User: What can a small binder do with a tryptophan on a target's surface helix? The target is the HNH endonuclease signature motif containing protein from Tateyamaria sp., possibly just one domain of it.
Target sequence: MVGKRAPTVERFWEKVEVTDSDSCWNWQASTNGAGYGMLWSPEYGRKILAHRFSFEVANGPLPPNSLVLHSCDNRACVNPNHLRIGTFKDNVADIGRVEARRCATT
Starting binder, 94 residues: QKKREIERILRRIHRFMSDMIQEQFFQLLQIIKNLSQKEKRKAMMEFHILTKETMKEFAKKLSSGEDPEEAGKEWVETFKSRAEKIAEKFKKLQ

Here is the predicted structure of the unmutated complex.
């Protein structure tokens, strides 16, 4: 690795506190204004959402226009067990229900 | 209709691939739970590389005209076998 750019997956795992499969995994680096973890990706040439990348690692490529939503109270969590795929309509429906939506969209 | 059928087959195959990746990912997490963060990161990196490499092989087979269902079966066997080897490698570090 010395003298070469570390790949996105290596950079990702360096910034994650992995605990167990059922607990939150806290992002240890920068977040955006909404509290979501952000990661510079050499392969994409831009910043990407850490929780979306984590979900893709655990589940493979995602459909276009899909969102990755949290099922926990922690926007900085990147544990795939606390993430689910959704759509914009799914996110709006969560807003209208007992305000149980603790995770913001991207 | 023929194009639509191929797309349906590919969507089904990708769903199976996603399910297999998820299954193997969480099995690996259980195996490595007591290792250092450095070793956990190494295991996760190897798993992700495996996923990307085998999906490139699958896409290459489709481009060469191989039957999608056969290529998918080959992917499952290869991916599962190699994912299990990663898990075994890191299990020995406990």

Advisor: That tryptophan is the target's W13, and the starting binder meets it with F25 from helix 1 and R41 and M44 from helix 2. Helix 1 also reaches the target's W25 and the stretch from V57 to N81, while helix 2 covers V9, E10 and V18. All of this is computed, not measured: the structures are models, and each verdict on binding is a prediction resting on a score for the modelled interface.

User: Trial 1 makes one substitution on helix 1, Q22R. What happens?

Advisor: Q22R is a better predicted binder than the start, so it becomes the running best. Q22 shares a backbone-to-backbone H-bond with the target's A58. R22 keeps it, and adds an H-bond to N59 and contact along that residue. Probably the longer, charged side chain simply offers polar N59 more.

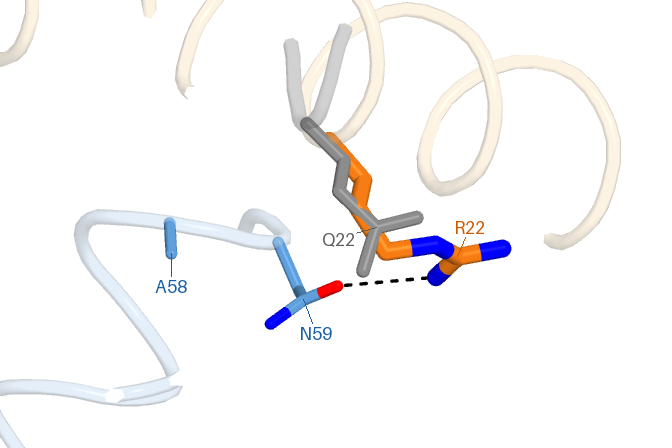
Close-up of Q22R beside the target's A58 and N59, with the old side chain gray, the new one orange and the target's residues blue. Throughout, dashed lines are the polar contacts of just the one model drawn; the description keeps to bonds found in a majority of the models.

User: Trial 2 moves to helix 2, with K40Q on the running best.

Advisor: K40Q is predicted to diminish binding sharply, and is dropped. K40 only grazes the target's V18 and T19, and the model gives Q40 no reliable placement. The substitution removes a positive charge, which may matter, but contacts this thin don't explain so large a drop.

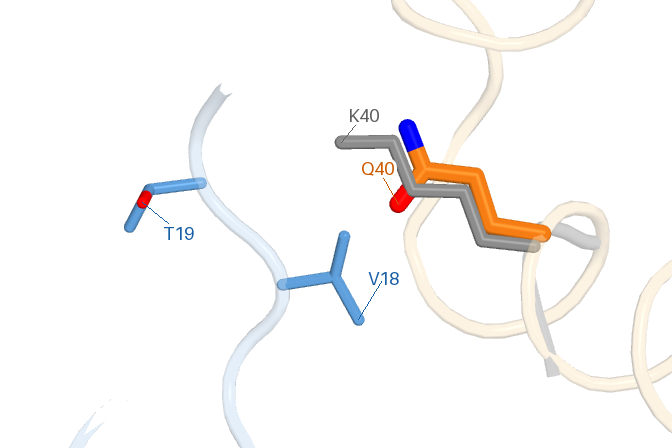
Close-up of K40Q, laid onto the earlier design's pose, near the target's V18 and T19.

User: Trial 3 combines S18N/M44Y/F47Y, one substitution on helix 1 and two on helix 2.

Advisor: The trio is a far poorer predicted binder, so the running best stays Q22R. Before, S18's side chain H-bonds to the backbone of N59, M44 lies against W13, and F47 brushes V57. Afterwards the variant can't be placed dependably, so no new contacts can be read. Both tyrosines bring a polar hydroxyl to largely hydrophobic surroundings, a possible cost, but the trial can't say which substitution hurts.

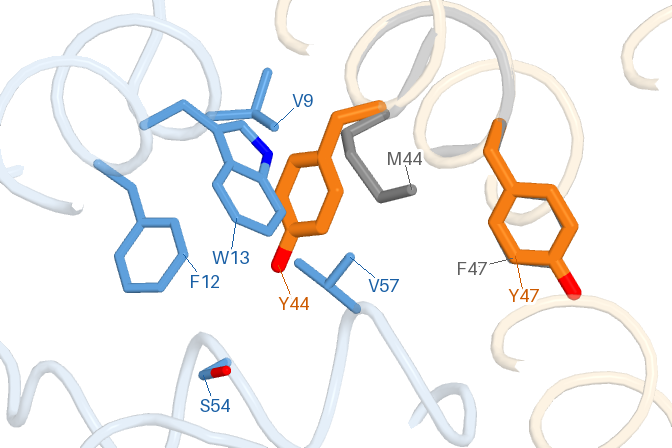
Close-up of M44Y and F47Y, laid onto the earlier design's pose, near the target's V9, F12, W13, S54 and V57.

User: Trial 4 is a single, conservative-looking substitution on helix 2: Q37N.

Advisor: Q37N is predicted to diminish binding, and isn't kept. Q37's side chain H-bonds to the backbone of the target's V18; N37 has no trustworthy modelled position. Asparagine carries the same amide on a shorter side chain, so lost reach is a likely reason.

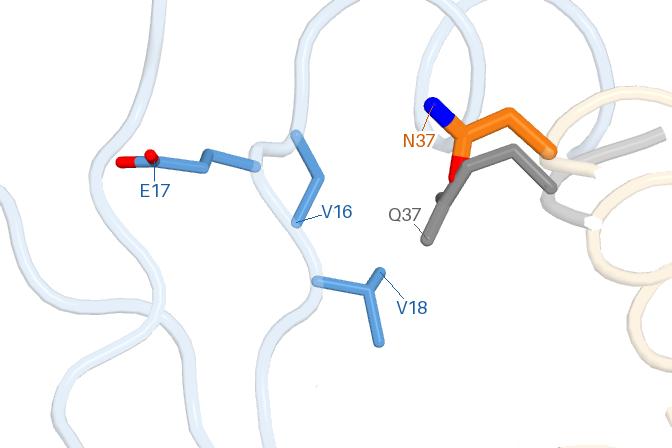
Close-up of Q37N near the target's V16, E17 and V18.

User: Trial 5 swaps one hydrophobic residue for another on helix 1, L29I.

Advisor: L29I is predicted to boost binding and joins Q22R in the running best. L29 rests on the target's W25; I29 touches W25 and D20. Nearby, F25 regains W25 and F26 reaches S21, though I21 lets go of G60. Since the two side chains are equally greasy, the gain may come from shape.

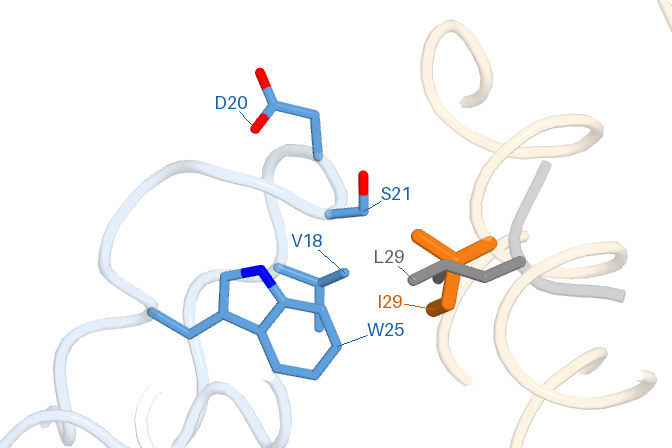
Close-up of L29I near the target's V18, D20, S21 and W25.

User: Trial 6 trims a helix 1 side chain: S18A.

Advisor: S18A is a poorer predicted binder, so S18 stays. The serine side chain H-bonds to the backbone of N59, whereas A18 merely skims that residue. R22 picks up an H-bond to the backbone of P80, evidently not enough to compensate. Alanine has no hydroxyl to offer, which fits the loss.

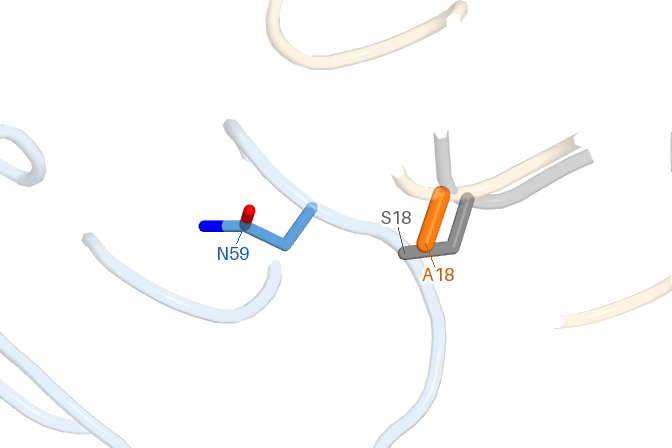
Close-up of S18A beside the target's N59.

User: Trial 7 changes three helix 1 positions at once, R22V/F25H/F26P.

Advisor: Together they are predicted to diminish binding severely, and the running best is unchanged. R22 holds A58, N59 and N81; F25 covers W13, W25, A58 and P80; F26 sits on S21, P80 and N81. None of the replacements gets a dependable position. Proline tends to disrupt a helix, a plausible cause, but the three effects can't be separated.

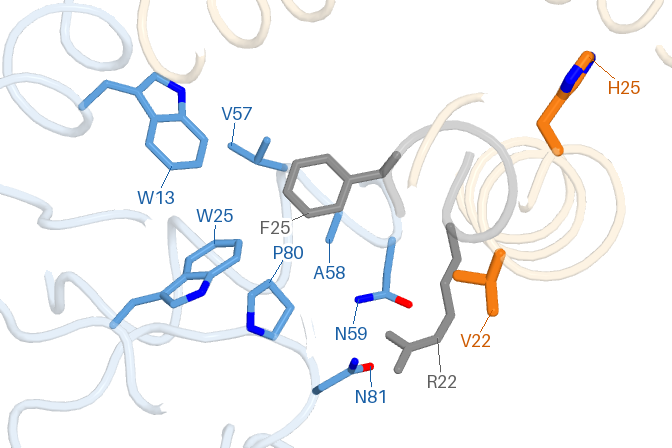
Close-up of R22V and F25H, laid onto the earlier design's pose, near the target's W13, W25, V57, A58, N59, P80 and N81.

User: Trial 8 also has three on helix 1: I21F/F26Q/I29L, the last restoring the original leucine.

Advisor: This set is a far better predicted binder and becomes the running best. I21 touches only N59, while F21 spans A58, N59 and G60. Q26 trades F26's contacts with S21, P80 and N81 for an H-bond to N81, and L29 meets S21 and W25 instead of D20 and W25. Losses include S18's H-bond to N59. A larger hydrophobic at 21 and a polar partner for N81 both look sensible, but credit can't be divided.

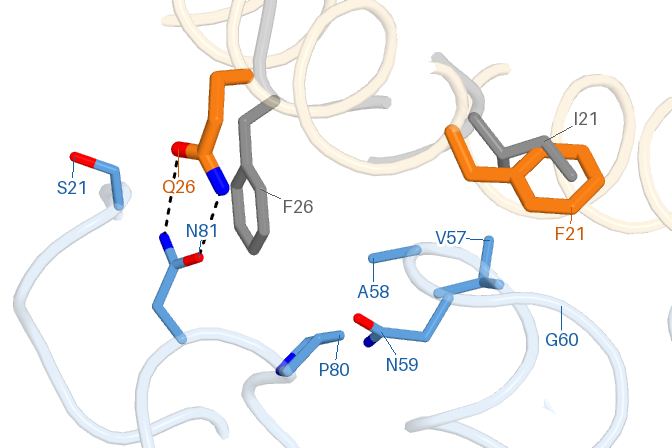
Close-up of I21F and F26Q near the target's S21, V57, A58, N59, G60, P80 and N81.

User: Trial 9 spans both helices with F25M/Q37G/M45A.

Advisor: It is a much poorer predicted binder, so nothing carries forward. M25 keeps W25 and P80 but loses V57 and A58. G37 gives up Q37's contact and H-bond at V18, and A45 retains W13 but not V9 or E10. The binder also settles differently: F21 leaves N59 and G60, and R22 loses its backbone H-bond with A58. Smaller side chains at 37 and 45 probably leave less to hold on with, though no single culprit emerges.

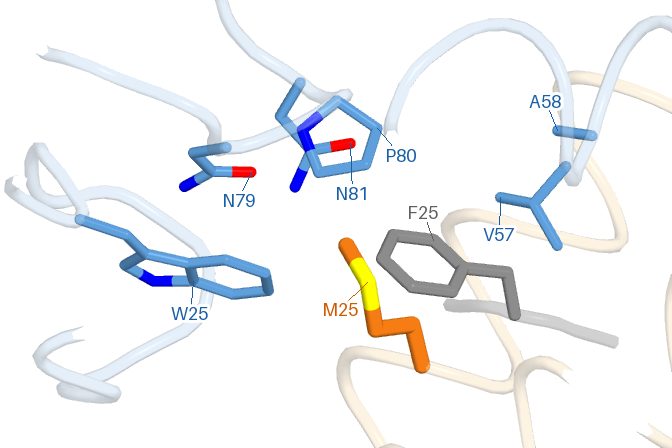
Close-up of F25M near the target's W25, V57, A58, N79, P80 and N81.

User: Trial 10 pairs two aromatic substitutions on helix 1, F21Y/L29F.

Advisor: The pair is predicted to diminish binding greatly, and is set aside. F21 covers A58, N59 and G60, and L29 sits against S21 and W25; neither newcomer can be placed with confidence. Tyrosine adds a polar group and phenylalanine adds bulk, so either may fit badly.

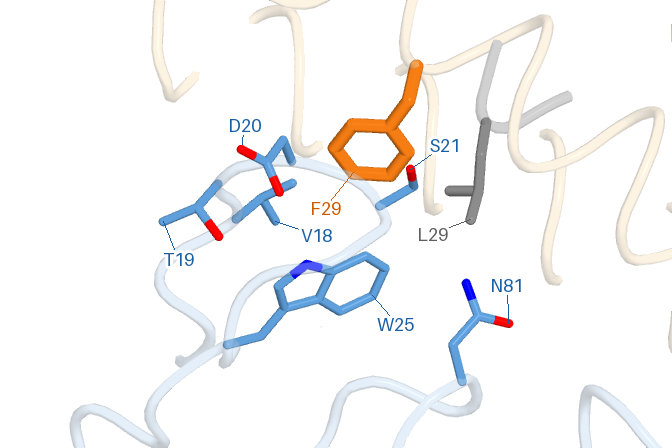
Close-up of L29F near the target's V18, T19, D20, S21, W25 and N81.

User: Trial 11 tries L29N on helix 1 with M45V/I49P on helix 2.

Advisor: L29N/M45V/I49P is a far poorer predicted binder, leaving the running best alone. N29 still meets S21 and W25, V45 loses V9 while keeping E10 and W13, and P49 only skims V9, where I49 sat firmly. The whole binder shifts, costing F21 its hold on N59 and G60 and R22 its backbone H-bond with A58. A proline within helix 2 is a likely disturbance, but not an isolated one.

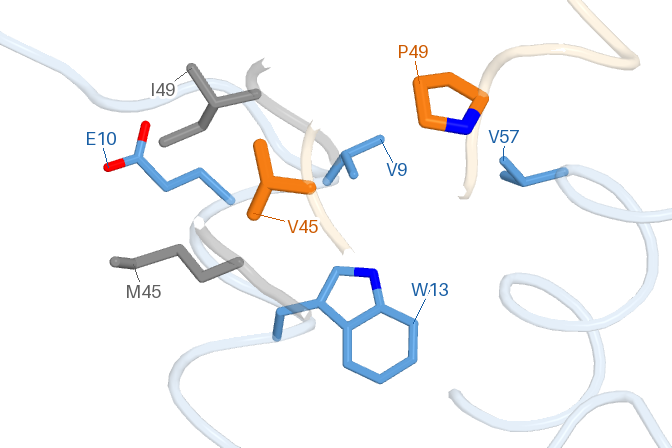
Close-up of M45V and I49P near the target's V9, E10, W13 and V57.

User: Trial 12 tests F21M/L29I on helix 1 plus M44W on helix 2.

Advisor: Predicted binding drops steeply, so this trio goes no further. F21 covers A58, N59 and G60, L29 meets S21 and W25, and M44 touches W13, V18 and W25. The model offers no believable placement for the replacements. Tryptophan's bulk at 44 could be a problem; the trial doesn't isolate it.

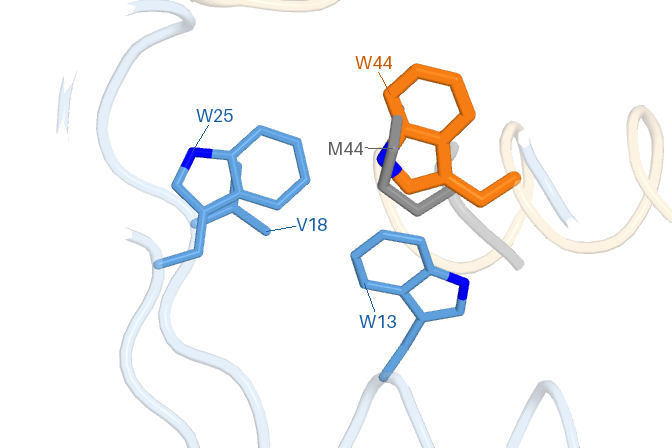
Close-up of M44W near the target's W13, V18 and W25.

User: Trial 13 is one substitution on helix 2, M45F.

Advisor: M45F leaves predicted binding about unchanged, and the running best stands. M45 touches V9, E10 and W13; F45 keeps the first two and gives up W13. Both side chains are large and hydrophobic, which may be why the exchange is nearly neutral.

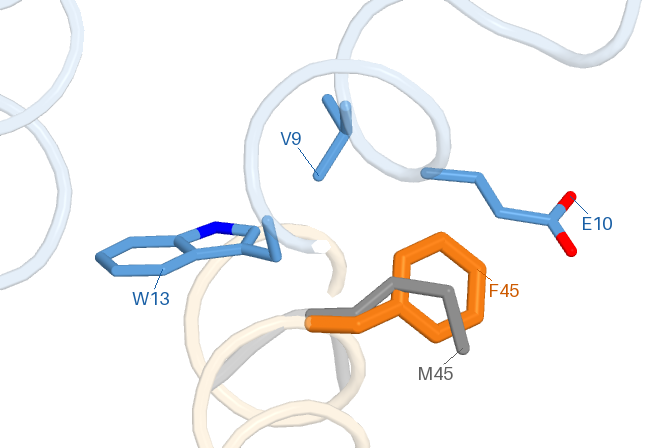
Close-up of M45F near the target's V9, E10 and W13.

User: Trial 14 returns to helix 1 with S18N/F25L/Q30R.

Advisor: This combination is a poorer predicted binder and isn't adopted. N18 gains an H-bond to N59, where S18 only grazes A58 and N59. L25, however, keeps W25 alone, losing V57, A58 and P80, and R30 lacks even Q30's faint touch on S21. F21 and R22 again lose their holds on N59, G60 and A58. Leucine's smaller, non-aromatic side chain may cover less, though the blame is shared.

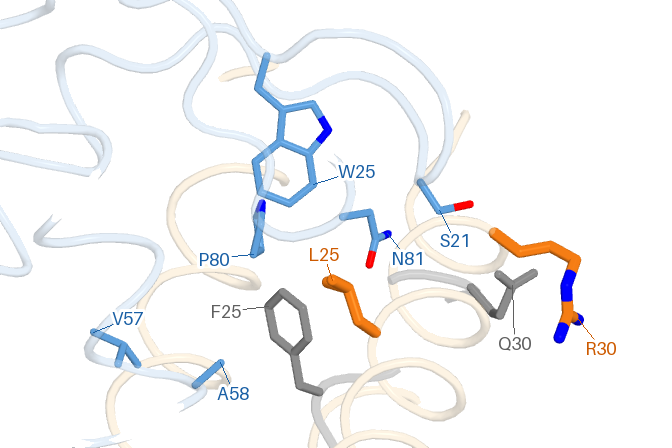
Close-up of F25L and Q30R near the target's S21, W25, V57, A58, P80 and N81.

User: Trial 15 joins Q26N on helix 1 to F47I/H48F on helix 2.

Advisor: It is predicted to diminish binding strongly, so the running best holds. N26 keeps the H-bond to N81 and adds S21, but I47 loses F47's contact with V57. F48 still touches V9, W13 and V57 and adds F12 and S54, yet leaves F53 and drops H48's H-bond to W13. The same F21 and R22 contacts vanish too. Phenylalanine's side chain can't H-bond, one possible factor among three substitutions.

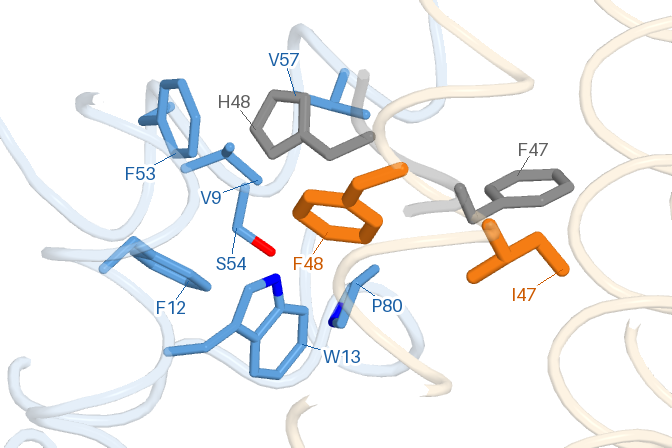
Close-up of H48F and F47I near the target's V9, F12, W13, F53, S54, V57 and P80.

User: Trial 16 puts two substitutions on helix 2, F47A/M55Y.

Advisor: F47A/M55Y is a better predicted binder and becomes the running best. A47 only grazes V57, where F47 rested, while Y55 stays on P61 as M55 did. H48 gains contact and an H-bond with E56, though T51 loses its H-bond to the backbone of V57. An aromatic ring often suits proline, which may favor Y55, but the pair isn't separated.

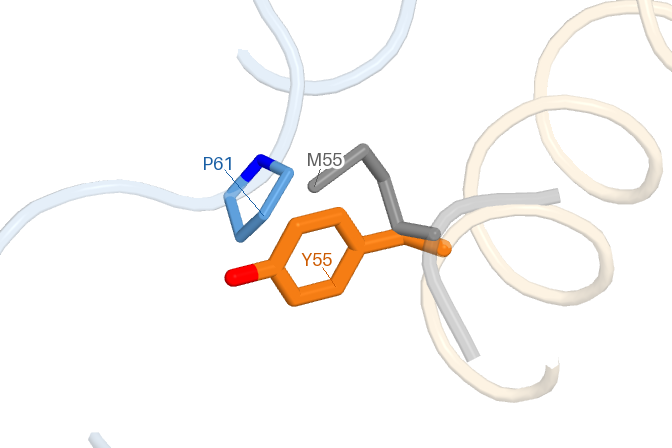
Close-up of M55Y beside the target's P61.

User: Which design ends up best overall?

Advisor: The one from trial 16, a far better predicted binder than the start. It carries I21F, Q22R, F26Q, F47A and M55Y, with leucine back at 29.
Final binder: QKKREIERILRRIHRFMSDMFREQFQQLLQIIKNLSQKEKRKAMMEAHILTKETYKEFAKKLSSGEDPEEAGKEWVETFKSRAEKIAEKFKKLQ

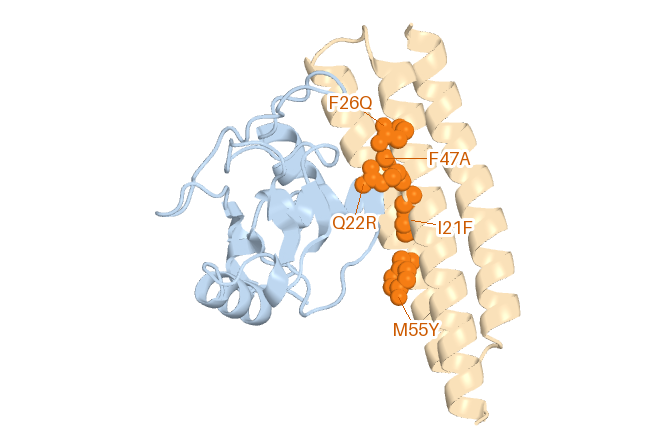
The whole final complex, with the target pale blue, the binder pale orange and the side chains that differ from the start shown as orange spheres.

User: So what does this target want from a binder?

Advisor: The predictions favor two helices doing different jobs. On helix 1, they favor a large hydrophobic at 21 over A58 to G60, with phenylalanine the best tried, and F25 across W25, V57, A58 and P80. R22 suits N59, and its backbone H-bond to A58 seems worth protecting. Q26 suits N81, and leucine or isoleucine can serve at 29 beside W25. Only Q22R and the first L29I are tested alone here; the rest comes from combinations.

On helix 2, they favor keeping Q37 for V18's backbone and K40 nearby, though K40's importance isn't explained by its contacts. M44 looks best left alone near W13 and W25. Position 45 accepts methionine or phenylalanine, while smaller residues appear only in losing combinations. H48 offers both contact and H-bonds around W13 and E56, position 47 seems to tolerate alanine, and Y55 suits P61.

What to avoid, on these predictions, is shortening Q37, removing K40's charge, or stripping the hydroxyl from S18, although S18's H-bond also fades in a design that improves. Prolines inside the helices and polar or smaller replacements for F25 appear only in combinations that fare worse, so they are sensible cautions, not proven faults.